The target was the anti-sigma factor antagonist of an unclassified Rhodococcus.

Target sequence: MTVSQRIASPHRWSTAATWSVCPAPSDVVVEQWFGAEFSALPIGSDVIQIRVRGEIDIRNAHALRDFAARHLETSRIVLDLSDVDFFGAAGLRVFEHLETRCEQGGYHWALVGSRPVHRLFRVLGATIPVVAHPSLDNALATLGLDRAS

Starting minibinder sequence: SSEELAEEVLSIMKEYKSEGKLSGPAIYEALKNPETREIFKEVIREKFPELIENPEDYSDEETVNTVKVLVEFKILERQ

Modelled complex:
Amino acid sequence: MTVSQRIASPHRWSTAATWSVCPAPSDVVVEQWFGAEFSALPIGSDVIQIRVRGEIDIRNAHALRDFAARHLETSRIVLDLSDVDFFGAAGLRVFEHLETRCEQGGYHWALVGSRPVHRLFRVLGATIPVVAHPSLDNALATLGLDRAS
Amino acid sequence: SSEELAEEVLSIMKEYKSEGKLSGPAIYEALKNPETREIFKEVIREKFPELIENPEDYSDEETVNTVKVLVEFKILERQ
């Protein structure tokens, strides 16, 4: 939202100085969709961490798919589900889509899992079709970002 | 067997809530009722113990989330 489009309004913002503190450095992109928050955090020069909070289900899985896929042509991505509260079967389409895009374009992605993700597959009686790493560091290693081990 | 589990859960919800067509939202609302949660806990523990990751941690929250997965899966299957 552009605040400048409200300048014509006769509102007083006399406390703007406390709100004009130079923000912490970050090109973090954040979107909110029906009980979920997606953020994209750069890691180094060519990896984006897609962090998801809240619940992923029928209402918003398509938005997560699009949010994550948006970065594939310019970055390797880590889909970080370590902080989700719920991950439903609709989220499987996100995995499927990313795999398809990577096969077609030669891109790479990795998954950080969590209890909700493992619950989904346990309840469905299925095996997670990609490696669900226990941490961001493990996922980064599979993308060829070998950090001090 | 996931389909069978989802059908059984829905069948129990119909009996509990009297006649009516249950949708995913209606089941989610019913799960806010502690007595309904206890019914689902007992059904899962008795008939689907393999869904319990940690019996010592099997809570109302785990019950709610397990049922939500089953219901959502069933809804998606019918699309």
């Amino acid at each position: 939202m552009t605040v400048s489009q409200r300048i014509a309004s006769p509102h007083r913002w006399s406390t703007a100085a406390t709100w004009s503190v130079c923000p912490a450095p970050s090109d973090v992109v954040v979107e909110q969709w029906f009980g979920a928050e997606f953020s994209a955090l750069p890691i180094g020069s060519d990896v984006i961490q897609i962090r998801v909070r809240g619940e992923i289900d029928i209402r918003n899985a398509h938005a997560l798919r699009d949010f994550a896929a948006r970065h594939l042509e310019t970055s390797r991505i880590v889909l970080d589900l370590s902080d989700v509260d719920f991950f439903g079967a609709a989220g499987l389409r996100v995995f499927e889509h990313l795999e398809t895009r990577c096969e077609q374009g030669g891109y790479h992605w990795a998954l950080v899992g969590s209890r909700p993700v493992h619950r989904l597959f346990r309840v469905l009686g299925a095996t997670i079709p990609v490696v669900a790493h226990p941490s961001l560091d493990n996922a980064l290693a599979t993308l060829g970002l070998d950090r001090a081990s | 067997s996931s389909e069978e589990l989802a059908e059984e859960v829905l069948s129990i919800m119909k009996e509990y809530k009297s006649e009516g067509k249950l949708s995913g939202p209606a089941i989610y609302e019913a799960l806010k009722n502690p007595e309904t949660r206890e019914i689902f806990k007992e059904v899962i523990r008795e008939k689907f113990p393999e869904l319990i990751e940690n019996p010592e941690d099997y809570s109302d929250e785990e019950t709610v989330n397990t049922v939500k997965v089953l219901v959502e899966f069933k809804i998606l299957e019918r699309q």

All structures and effects described here were predicted by computation, and none was measured.

The first candidate carried E53→S and E72→N, and its predicted bond with the target was far weaker than that of the starting design. Binder E53 had formed salt bridges with target R115 and R122, while binder E72 had hydrogen-bonded to the backbone of target I58 and A89. The variant could not be placed reliably, but losing both carboxylates probably loosened two separate anchors. The starting sequence remained the working design.

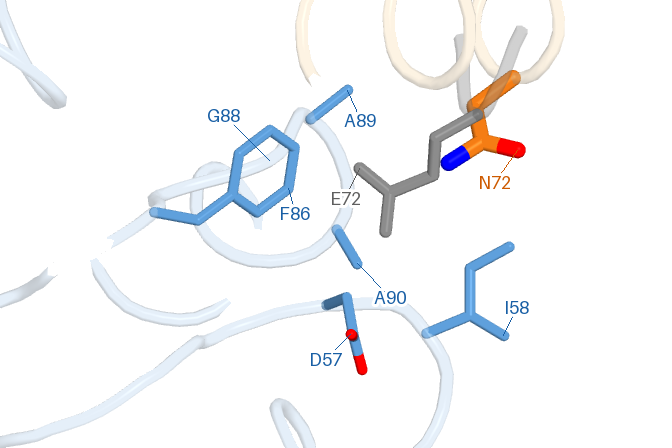
E72→N near target D57, I58 and A89, with the old side chain gray, the new one orange and target residues blue. These views use one predicted model apiece and draw its polar contacts as dashes; the text counts only contacts that most of the models share.

With E72→D and L76→A, the modelled grip loosened, and the binding pose became uncertain. Aspartate kept the charge but may have been too short to reach the target backbone. Alanine offered little of the nonpolar surface that binder L76 had laid against target I58, A89 and A90.

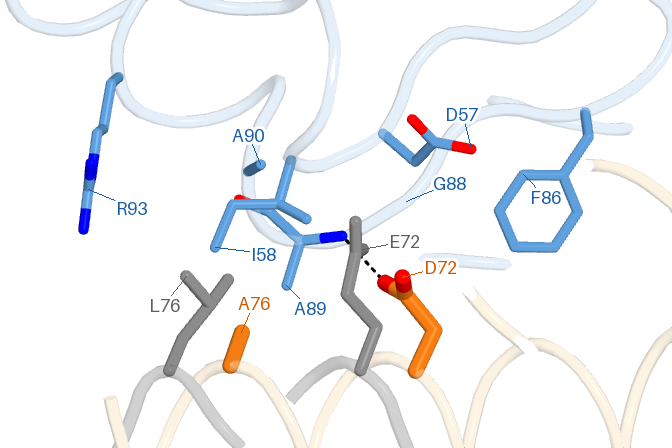
E72→D and L76→A near target I58, A89 and A90.

The pair E50→K and N65→R gave a looser predicted binder than the working design. Binder E50 had grazed target R122, and N65 had rested against target F86 and R119. No dependable pose emerged, although repulsion was a plausible cause, since both replacements put positive charge near target arginines.

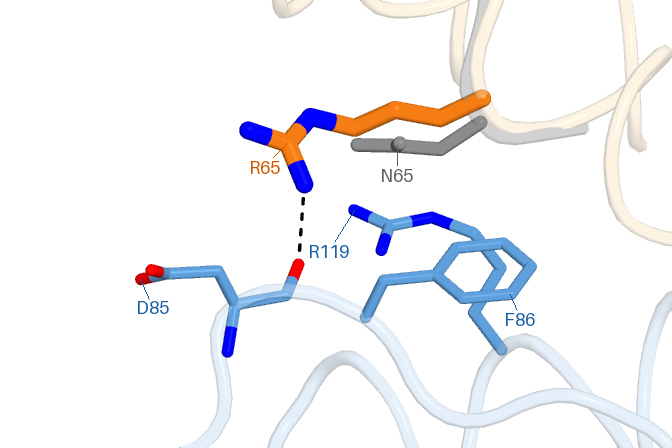
N65→R near target D85, F86 and R119.

Swapped into the working design, E62→Y and F73→I impaired predicted binding and left the pose unresolved. Tyrosine could not reproduce the salt bridges from binder E62 to target R115 and R119. Isoleucine may also have covered target A89 and L124 less well than the ring of binder F73.

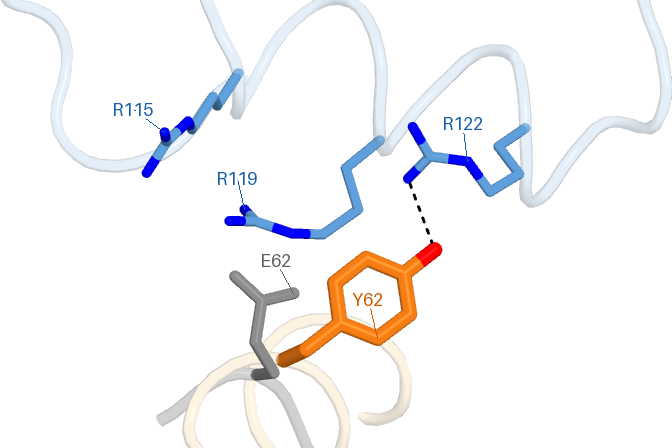
E62→Y near target R115, R119 and R122.

Predicted binding was severely impaired in the candidate combining E50→K, E62→K and L70→I, which had no trustworthy pose. Two charge reversals near the target's arginines seemed the likeliest reason, though reshaping binder L70, which had touched target V123, could have contributed.

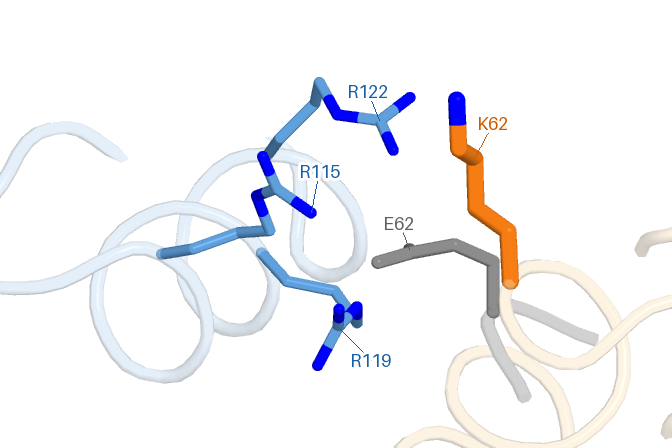
E62→K near target R115, R119 and R122.

In the I52→E and F73→Y variant, the computed bond was stronger than in the working design. Binder Y73 lay against target A89 and L124 as phenylalanine had, and E52 made no lasting contact. The binder shifted, bringing its T66 onto target V123, while its L51 lost both that residue and a backbone hydrogen bond to target R122. These exchanges did not clearly explain the gain. Both replacements were carried forward.

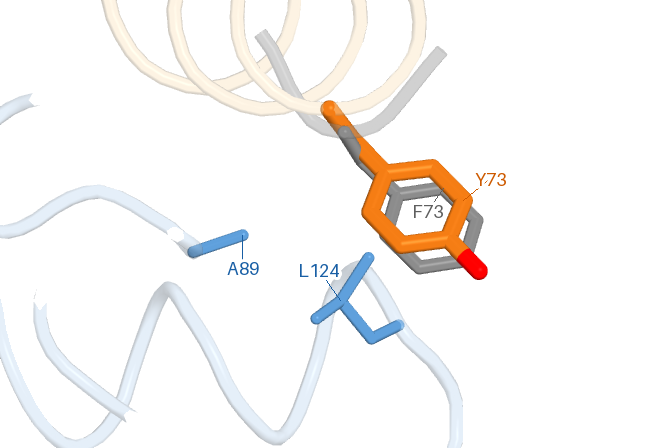
F73→Y beside target A89 and L124.

The predicted grip of the E72→Q and I75→L candidate loosened sharply, and its position on the target was uncertain. Binder I75 had only brushed target I58, so suspicion fell on position 72. Glutamine had the length of glutamate but lacked its charge, which may have made it a poorer partner for the target's backbone NH groups.

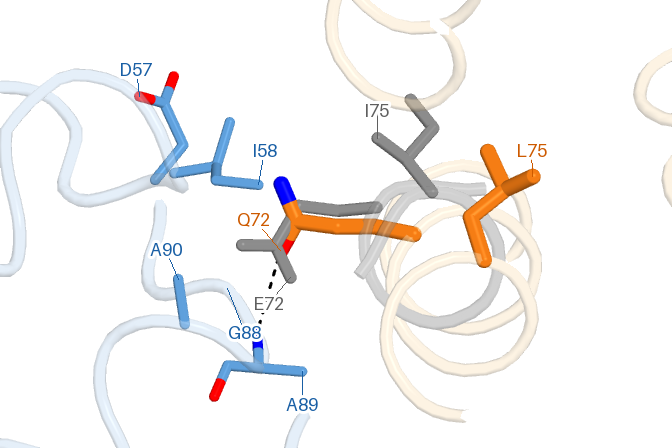
E72→Q and I75→L near target D57, I58 and A89.

Next came G24→T with E72→D, yielding a far looser predicted binder with no reliable pose. The shorter acid may again have fallen short of the target backbone. Threonine also added bulk and restricted the binder loop where G24 had just reached target E55.

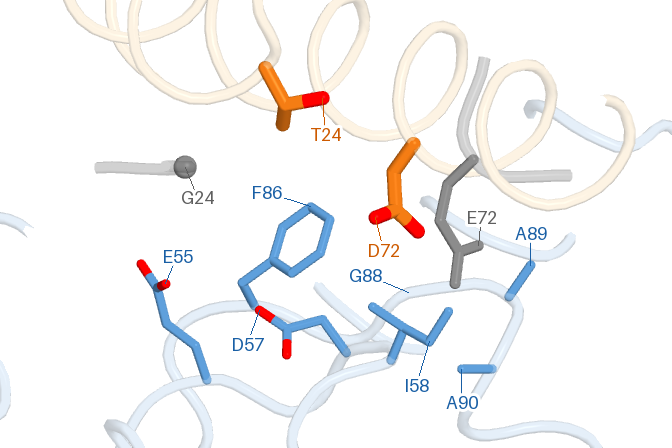
E72→D and G24→T near target E55, I58 and A89.

Introducing K68→M and V71→I boosted modelled binding. Binder M68 gave up the lysine's salt bridge to target E55 but stayed against target F86, an aromatic ring that plausibly suited an uncharged, flexible neighbor. Position 71 made no lasting target contact in either form, and binder E62 gained packing against target R119. The pair entered the working design.

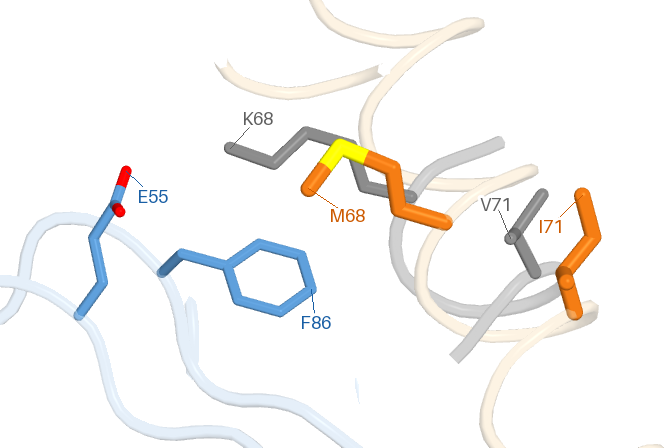
K68→M and V71→I with target E55 and F86.

With E7→K, N65→P and R78→K, predicted binding was heavily impaired. Binder K7 still touched target R59, P65 still touched target R119, and position 78 stayed clear of the interface, but binder E62 lost its packing on R119. A lysine beside an arginine could have been repulsive, and proline could have strained the binder's fourth helix.

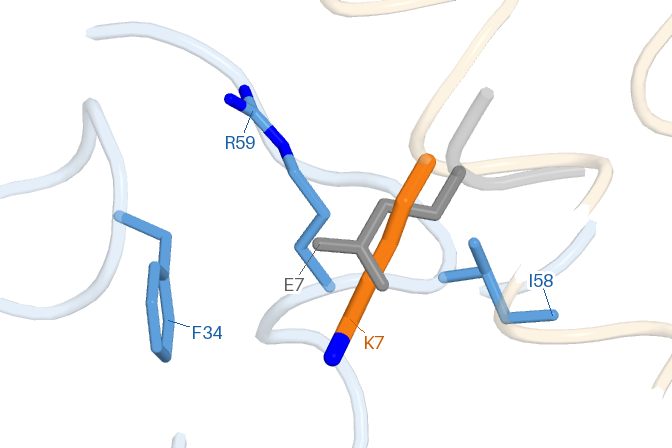
E7→K near target F34, I58 and R59.

In the S23→K and P25→S candidate, the predicted bond with the target was stronger. Neither original residue had held a steady contact. Now binder K23 formed a salt bridge with target D85, and the backbones of binder G24 and S25 hydrogen-bonded to target E55, perhaps helped by the NH group that proline had lacked. The pose moved, so that binder A26 met target R59 and binder I27 met target F86, while E3, E7 and L10 in the binder's first helix lost their contacts. This became the working design.

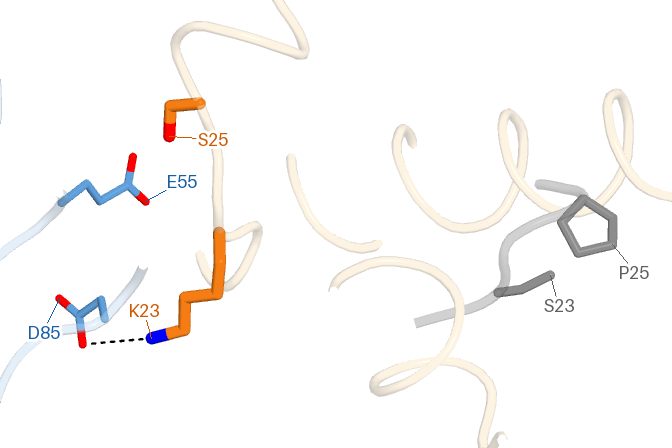
S23→K and P25→S beside target E55 and D85.

The modelled grip of the A26→Q and N65→K variant loosened greatly. Binder Q26 lost the alanine's contact with target R59, and K65 put a positive charge against target R119. In the shifted pose, binder K23 parted from target D85 and binder G24 from target E55, suggesting that the loop's hold was easily disturbed.

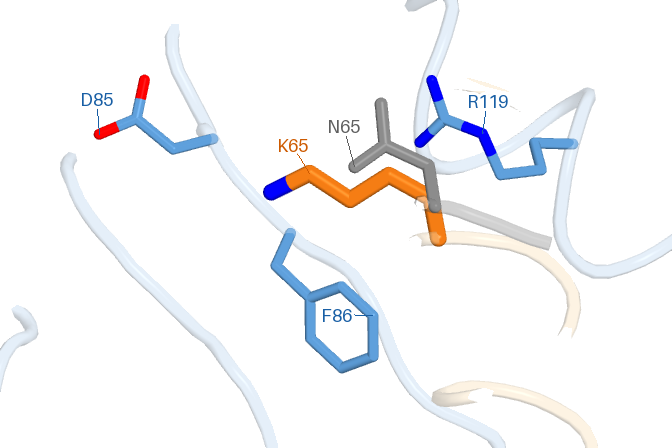
N65→K near target D85, F86 and R119.

Combining L22→I with N65→H produced a much looser predicted binder. Binder H65 actually added a hydrogen bond to target R119, but I22 lost a glancing contact with target E55, and binder I27 came off target F86. These modest changes did not readily account for so large a decline.

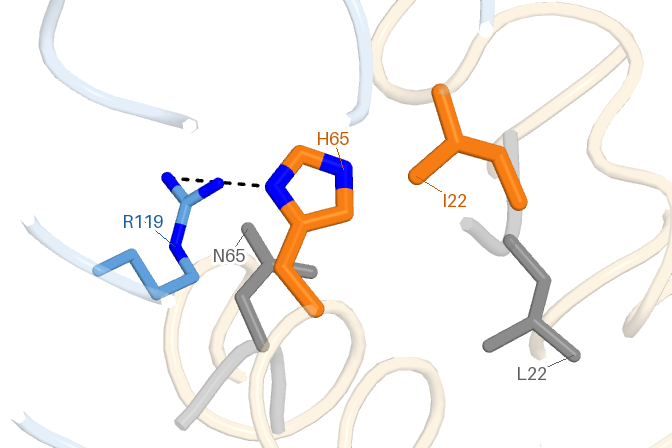
N65→H and L22→I, with target R119.

Placed in the working design, K47→R, I75→V and L76→F badly impaired predicted binding, and no pose could be assigned with confidence. Binder positions 47 and 75 had contributed little direct contact. Phenylalanine at 76 may have been too bulky for the site formed by target I58, A89 and A90.

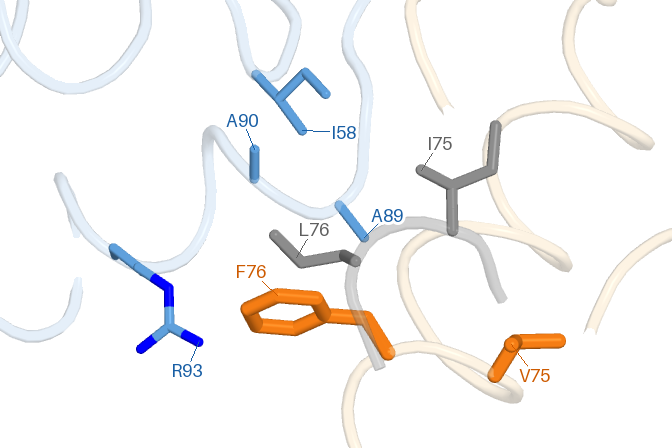
L76→F and I75→V near target I58, A89 and A90.

Computed binding fell steeply with L22→R and Y73→R. Binder R73 kept target L124 but lost A89, probably a poor exchange of an aromatic ring for a charge on a nonpolar patch. Binder R22 only skimmed target G35 and E55. Elsewhere, binder K23 and A26 lost their partners, and binder E72 drew close to the like charge of target D57.

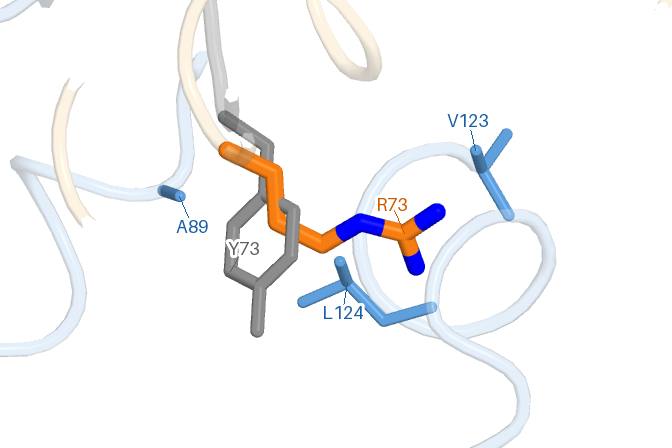
Y73→R near target A89, V123 and L124.

The candidate with K47→F, N65→G and L76→V had a stronger predicted bond than the working design. Binder V76 retained the leucine's contacts with target I58, A89 and A90, G65 all but withdrew from target R119, and F47 made no steady target contact. Binder E72 traded packing on target I58 for packing on F86. Smaller side chains may have let the helix settle more comfortably, though no single replacement could be credited. All three were kept.

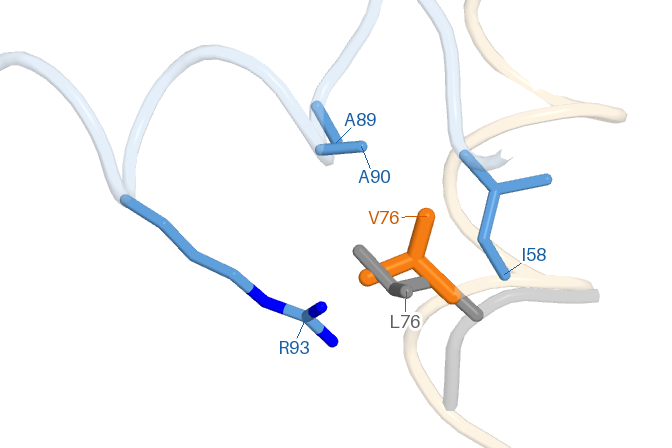
L76→V beside target I58, A89 and A90.

With L22→K and A26→R, the predicted grip loosened. Binder R26 formed salt bridges with target E55 and D57 but also approached the positive target R59, while K22 made no stable contact. The backbone hydrogen bonds from binder G24 and S25 to target E55 disappeared, as did the contact of binder K23 with target D85. The new salt bridges apparently did not repay those losses.

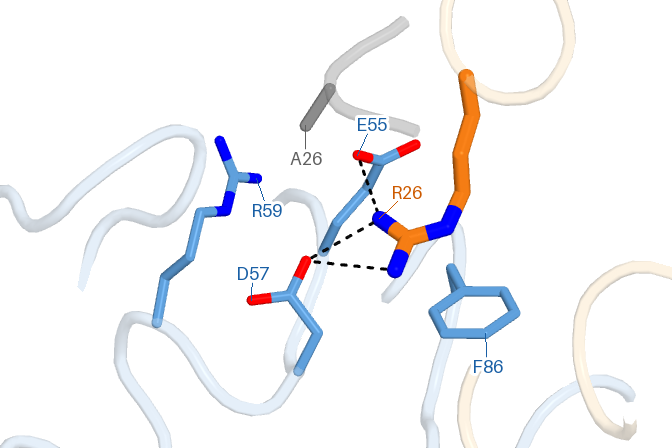
A26→R among target E55, D57, R59 and F86.

The combination L70→D, Y73→F and I75→V was a far looser binder in the prediction and had no dependable pose. Phenylalanine at binder position 73 had been accommodated in the starting design, and I75 lay at the margin. The likeliest culprit was therefore aspartate, which put a charge where binder L70 had covered the nonpolar target V123.

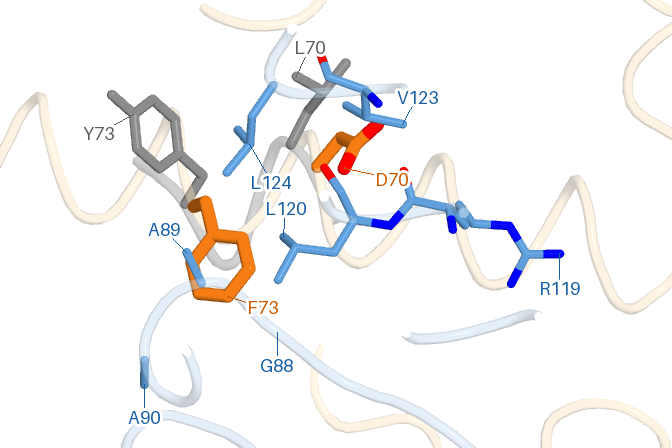
Y73→F and L70→D near target A89, V123 and L124.

Substituting I27→W, E62→D and E72→S greatly impaired predicted binding. Binder W27 lost the isoleucine's contact with target F86. Binder D62 kept salt bridges to target R119 and R122 but no longer reached R115. Binder S72 still hydrogen-bonded to the backbone of target A89, yet lost the glutamate's bonds to I58 and A90. Reach appeared to matter at both acidic positions.

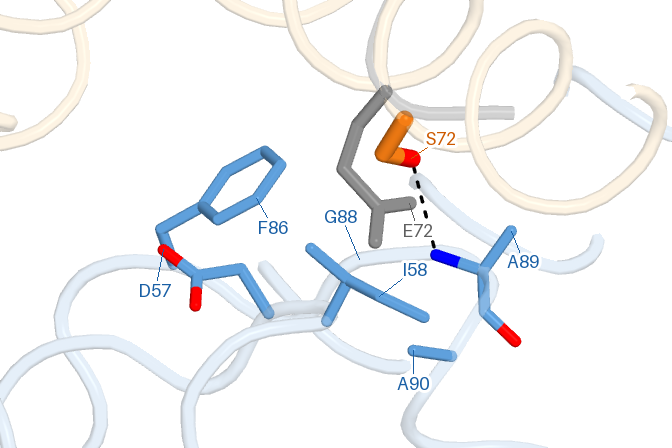
E72→S near target I58, A89 and A90.

The best design overall was thus the one completed by K47→F, N65→G and L76→V, which also retained S23→K, P25→S, I52→E, K68→M, V71→I and F73→Y. It had a confidently modelled interface and was predicted to bind far better than the starting design.

Final sequence: SSEELAEEVLSIMKEYKSEGKLKGSAIYEALKNPETREIFKEVIREFFPELEENPEDYSDEETVGTVMVLIEYKIVERQ

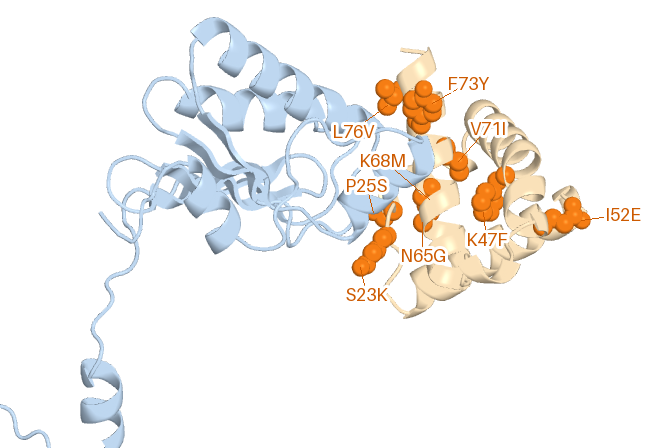
The final complex, with the target pale blue, the binder pale orange and side chains that differ from the start shown as orange spheres.

For this target, the predictions favored two glutamates on the binder's fourth helix: E62 for target R115, R119 and R122, and E72 for the backbone of target I58, A89 and A90. Around them they favored largely nonpolar packing, with binder M68 and V69 on target F86, T66, V69 and L70 on target V123, an aromatic ring at 73 on target A89 and L124, and a medium-sized aliphatic residue at 76 on target I58, A89 and A90. A second foothold came from binder residues 23 to 27, with K23 against target D85, the G24 and S25 backbone bonded to target E55, a small A26 beside target R59 and I27 on target F86.

The predictions disfavored shortening or neutralizing either glutamate, adding positive charge near the target's arginines, placing charge on the nonpolar patch, and putting larger residues at binder positions 26, 65 or 76. Because every candidate changed several residues at once, these preferences remained inferences from combinations.